Designing a minibinder against a putative pre-16S rRNA nuclease

The target is a putative pre-16S rRNA nuclease from Pseudomonadota.

Target sequence: MSTLAMPDVPSHLHTFLAFDYGLKRTGVAVGSRLLRSAQPQGTIQAVGEARFAPIEARIREWQPDALVVGVPFHPDGASHENTERARKFARQLRGRYRLPVFEVDERYSTTEALQAGAKDADAAAACIILEQFLRNLP

Starting binder sequence: DIDAQLEILDDAISALQRVFEAVEASGDDPELARDIFKILIRLAKIWRRLEEIRERQRRRRRRSQ

A model of the two together, with the target as the first chain:
Amino acid sequence: MSTLAMPDVPSHLHTFLAFDYGLKRTGVAVGSRLLRSAQPQGTIQAVGEARFAPIEARIREWQPDALVVGVPFHPDGASHENTERARKFARQLRGRYRLPVFEVDERYSTTEALQAGAKDADAAAACIILEQFLRNLP
Amino acid sequence: DIDAQLEILDDAISALQRVFEAVEASGDDPELARDIFKILIRLAKIWRRLEEIRERQRRRRRRSQ
Repeated sequence: MSTLAMPDVPSHLHTFLAFDYGLKRTGVAVGSRLLRSAQPQGTIQAVGEARFAPIEARIREWQPDALVVGVPFHPDGASHENTERARKFARQLRGRYRLPVFEVDERYSTTEALQAGAKDADAAAACIILEQFLRNLP
Repeated sequence: DIDAQLEILDDAISALQRVFEAVEASGDDPELARDIFKILIRLAKIWRRLEEIRERQRRRRRRSQ
């Protein structure tokens, strides 16, 4: 059984593209370990296989060294119905793009604290996930 | 001198990052903030390439000494 702990992230990985997975919408953010900052990059509105063409376009645009996927859990740590879907999504990214993929436990991000007036809440959530991921890197 | 080049680039990245933070905080032009951040990412990648060159030069100097 795999655990969702913060993995050792090789020091040569600097640019990251992060995803807040959802069935119909996937929030996107880009960030840099060197800059210690991230920026929201919109939302992919697609289901299933259709989401991968827009993802590939973002990978071409930003040329990330690695990818980050947020994985949801219930507050007590129990698997959410979307936990396995997010893990499958991470496996698909690894297989398609030959990039390292890091999974981040969404319970430790404050996505519910997003401003009510946020223009793109899914992209903002991806950005918060990535900012926390970058903050925990050495 | 590669050390001097890296220092100049560090200064440029730091200055542009301050501009990015001001534009993003204003909220007036999100597209401009996005464009500036893209430039910052590209500069960071250039910095890494120069650092790799510096590392190779330092290894060559150690071998010749």

All structures and outcomes here are computed predictions, not measurements.

Problem 1. Is the interaction with the target likely to be reinforced by R48V?

Solution. Yes, likely reinforced. On the binder's second helix, R48 hydrogen bonds to target H14 and the H12 backbone and forms a salt bridge with D65. Valine keeps only the packing against H14, while binder F20 and F37 gain contacts with target Q39 and W62, respectively. A compact side chain may let the binder seat better. This becomes the running best.

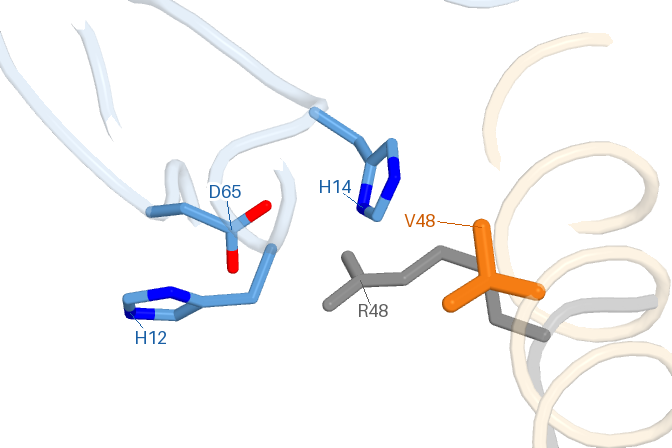
R48V beside target H12, H14 and D65, with the old side chain gray, the new one orange and target residues blue. These views use one predicted model apiece and draw its polar contacts as dashes; the description keeps to bonds found in a majority of the models.

Problem 2. Does F37W make this a better binder?

Solution. No, it is predicted to be no different. Either ring on the second helix lies against target V30, L35, S37, A38, Q39 and W62. Tryptophan misses G31, and binder I41 loses target T15 and S32. The running best keeps F37.

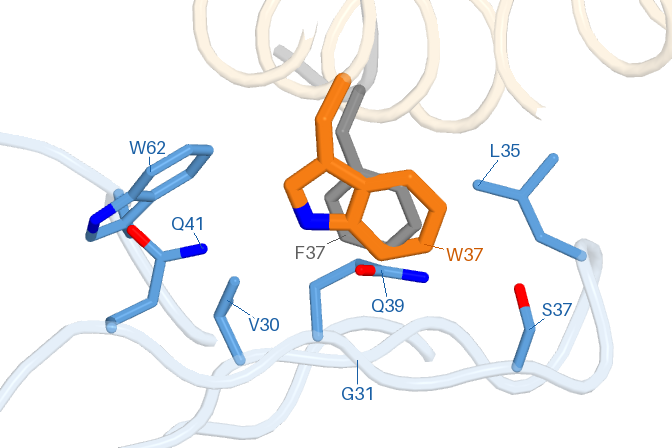
F37W among target residues including V30, L35, Q39 and W62.

Problem 3. Where does Q17R+E24L+R34H land relative to the running best?

Solution. On par in the prediction, so it is set aside. On the first helix, binder R17 adds packing against target L35, and position 24 still only grazes target Q39. On the second, H34 keeps target W62 but gives up bonds to Q41 and E61. Gains and losses may cancel.

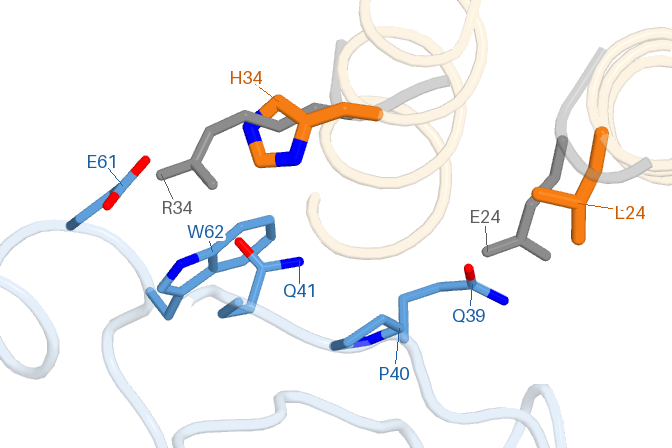
R34H and E24L near target Q39, Q41, E61 and W62.

Problem 4. What does K38Q+I41E+K45N do to the strength of the complex?

Solution. It is predicted to weaken it greatly, and is dropped. In the running best's second helix, K38 pairs with target E61, I41 rests against T15, S32 and W62, and K45 hydrogen bonds to T15 and the Q63 backbone. The new design cannot be placed reliably, so its contacts are unknown. Burying a charge in place of I41 is one plausible cause.

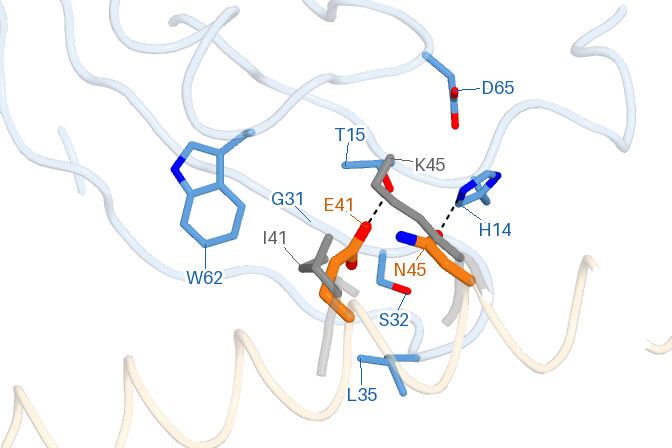
I41E and K45N with target residues including T15, S32 and W62.

Problem 5. If R34M were made, would binding to the target suffer?

Solution. No, predicted binding would hold steady. Methionine lies against target Q39 and W62 without arginine's bonds to Q41 and E61, suggesting that those bonds are replaceable. The running best is unchanged.

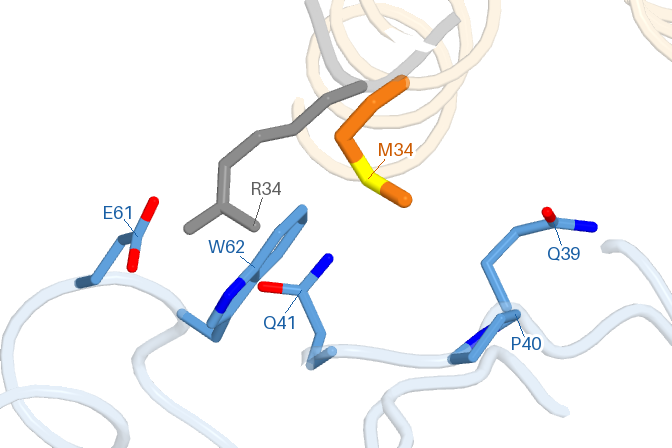
R34M near target Q39, Q41, E61 and W62.

Problem 6. Is the interaction likely to be reinforced by Q17R+F37W+W47Y+R62S?

Solution. Yes, likely reinforced. Binder R17 keeps the hydrogen bond to the target's L35 backbone, adds packing there and bonds to S37. Binder W37 covers much the same patch as before, Y47 on the second helix still meets target L34, and binder position 62 has no lasting contact. No substitution can take sole credit, and all four carry forward.

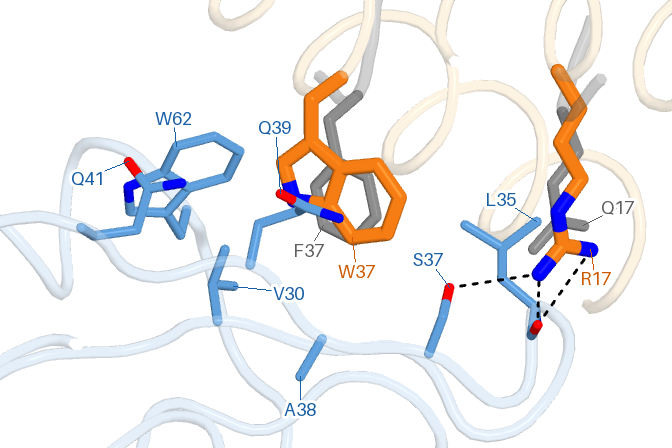
F37W and Q17R with target residues including L35, S37 and W62.

Problem 7. Does R34H make this a better binder?

Solution. No, the prediction is about the same, and R34 stays. Histidine trades the salt bridge with target E61 for a hydrogen bond, loses Q41 and leans on W62. This position again appears tolerant.

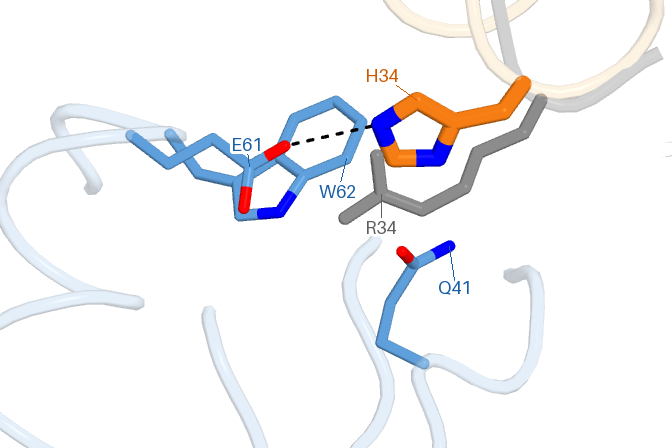
R34H beside target Q41, E61 and W62.

Problem 8. Where does E24L+R34H+K38F land relative to the running best?

Solution. Above it in the prediction, and all three carry forward. Binder F38 gives up lysine's salt bridge but still packs against target E61 and W62. Binder H34 bonds to target Q41, L24 only brushes Q39, and K45 gains contacts with T15 and Q63. Since R34H alone changes little, an aromatic ring beside target W62 is a plausible contributor, though K38F is not isolated.

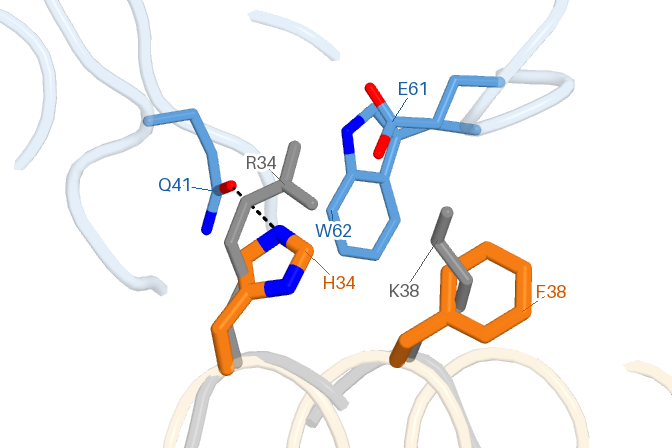
R34H and K38F beside target Q41, E61 and W62.

Problem 9. What does F20S do to the strength of the complex?

Solution. It weakens the modelled complex, so F20 stays. This ring on the binder's first helix rests on target Q39, whereas serine makes no lasting contact. Despite new contacts elsewhere, binder W37 loses target V30 and W62, suggesting that F20 helps hold it in place.

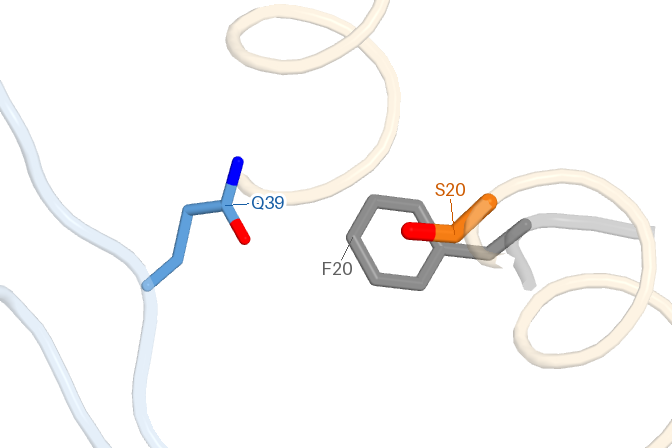
F20S beside target Q39.

Problem 10. If D10G+R18A+A22E were made, would binding suffer?

Solution. No, it is expected to hold steady. These first-helix positions do not consistently touch the target before or after, which probably explains the result, although binder H34 loses its bond to target Q41. None is kept.

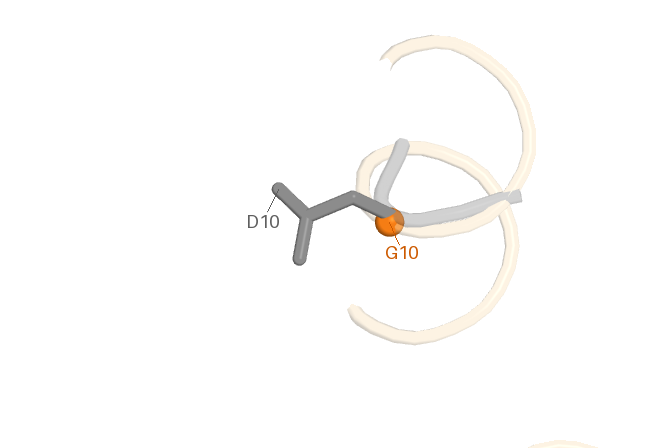
D10G, with no target residue near enough to draw.

Problem 11. Is the interaction likely to be reinforced by L24F+K45R+V48I?

Solution. No, likely undermined, and the design is dropped. Binder positions 24 and 48 keep their contacts. R45 still touches target Q63 but loses lysine's hydrogen bonds to T15 and the W62 and Q63 backbones. Positive charge alone seems insufficient at this site.

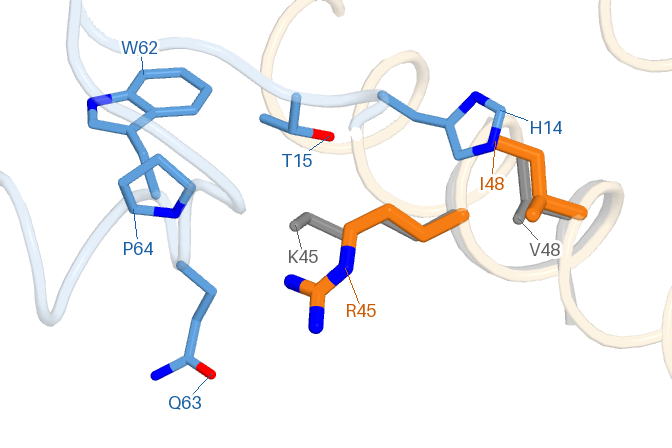
K45R and V48I near target H14, T15, W62 and Q63.

Problem 12. Does F38Y+L40A+I41V+Y47M make this a better binder?

Solution. No, a far worse one by prediction, and it is discarded. Binder V41 keeps target W62 but no longer reaches G31, while the other positions retain their partners. Smaller side chains at 40, 41 and 47 may loosen the fit, but the contacts do not explain so large a drop.

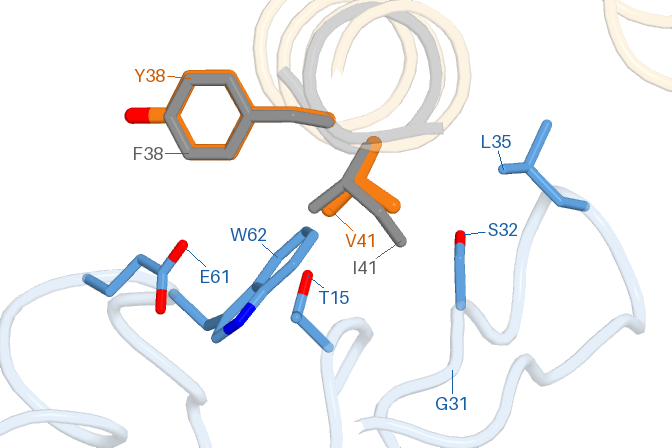
I41V and F38Y with target residues including G31, E61 and W62.

Problem 13. Where does R17T+F38W+L40M+K45M land relative to the running best?

Solution. Below it in the prediction, so nothing carries forward. Binder T17 loses target L35, and W38 loses E61. M45 packs against target T15 and Q63 but lacks lysine's hydrogen bonds. Closer contact between binder M40 and target L35 apparently cannot compensate.

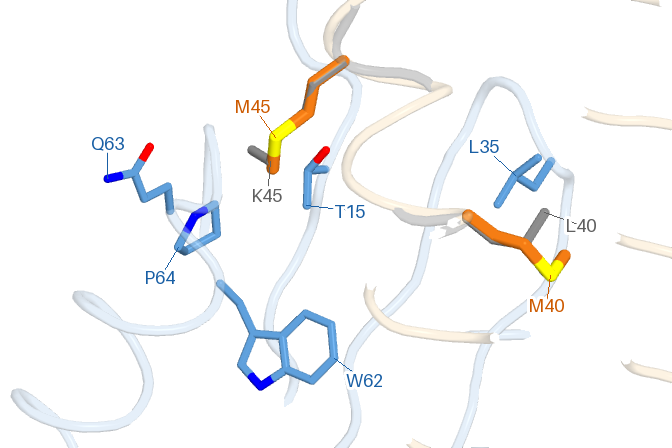
K45M and L40M near target T15, L35, W62 and Q63.

Problem 14. What does D1S+R17M+F38H+R42Q do to the strength of the complex?

Solution. Nothing notable is predicted, and the running best stands. Binder M17 keeps the packing against target L35 without the hydrogen bond. H38 keeps a ring against target W62 and bonds to the E61 backbone, perhaps offsetting contacts lost by binder I41 and K45. Binder positions 1 and 42 have little or no contact to lose.

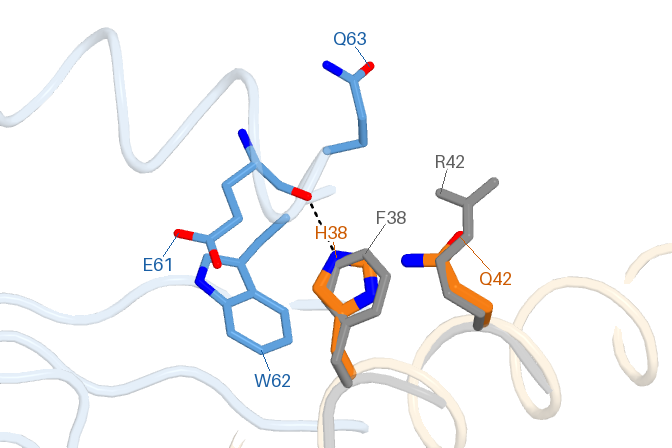
F38H and R42Q beside target E61, W62 and Q63.

Problem 15. If D35N+W37F+F38H were made, would binding suffer?

Solution. Yes, predicted binding would suffer, so none is kept. Binder position 35 stays off the interface, H38 still meets target E61 and W62, and F37 loses target L35. The smaller ring at 37 may matter, but the two rings tie in design 2, so any such preference probably depends on its neighbors.

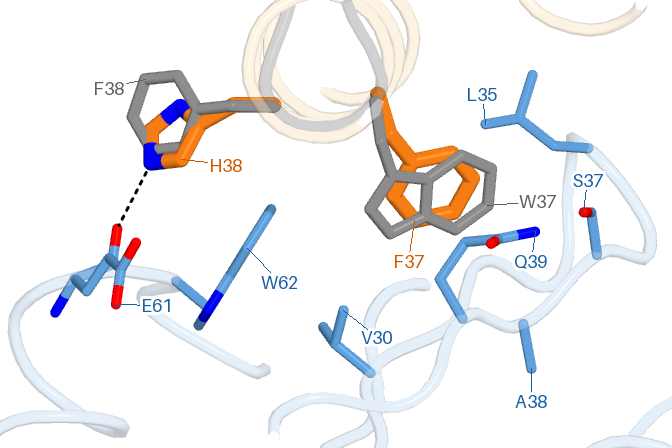
W37F and F38H with target residues including L35, E61 and W62.

Problem 16. Is the interaction likely to be reinforced by L24Y+R42K+K45I?

Solution. No, likely undermined severely, and the design is dropped. Binder positions 24 and 42 remain at the fringe. I45 only skims target T15, losing lysine's hydrogen bonds and its packing against Q63, which is the likeliest cause.

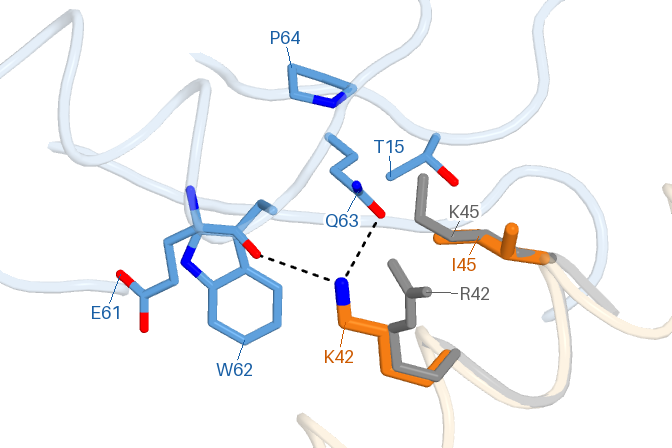
K45I and R42K near target T15, E61, W62 and Q63.

The overall best is design 8, predicted to bind far better than the start. It carries Q17R+E24L+R34H+F37W+K38F+W47Y+R48V+R62S.

Final binder sequence: DIDAQLEILDDAISALRRVFEAVLASGDDPELAHDIWFILIRLAKIYVRLEEIRERQRRRRSRSQ

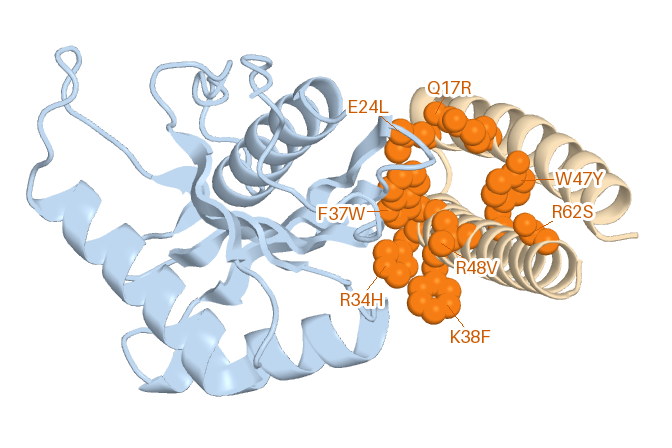
The final complex, with the target pale blue, the binder pale orange and side chains that differ from the start as orange spheres.

The predictions favor a largely nonpolar face on the binder's second helix: an aromatic ring at 37 over target V30, L35 and W62, phenylalanine or perhaps histidine at 38 beside target E61 and W62, isoleucine at 41 against G31 and W62, a ring at 47 on L34, and valine over arginine at 48 by H14. They also favor lysine at 45, bonding to target T15 and the W62 and Q63 backbones. From the first helix, they favor F20 on target Q39 and a long side chain at 17 reaching L35.

Binder position 34 accepts arginine, histidine or methionine, and the starting salt bridges appear dispensable. The predictions argue against serine at 20, shrinking or charging I41, and replacing K45, though the evidence at 41 and 45 comes only from combined substitutions.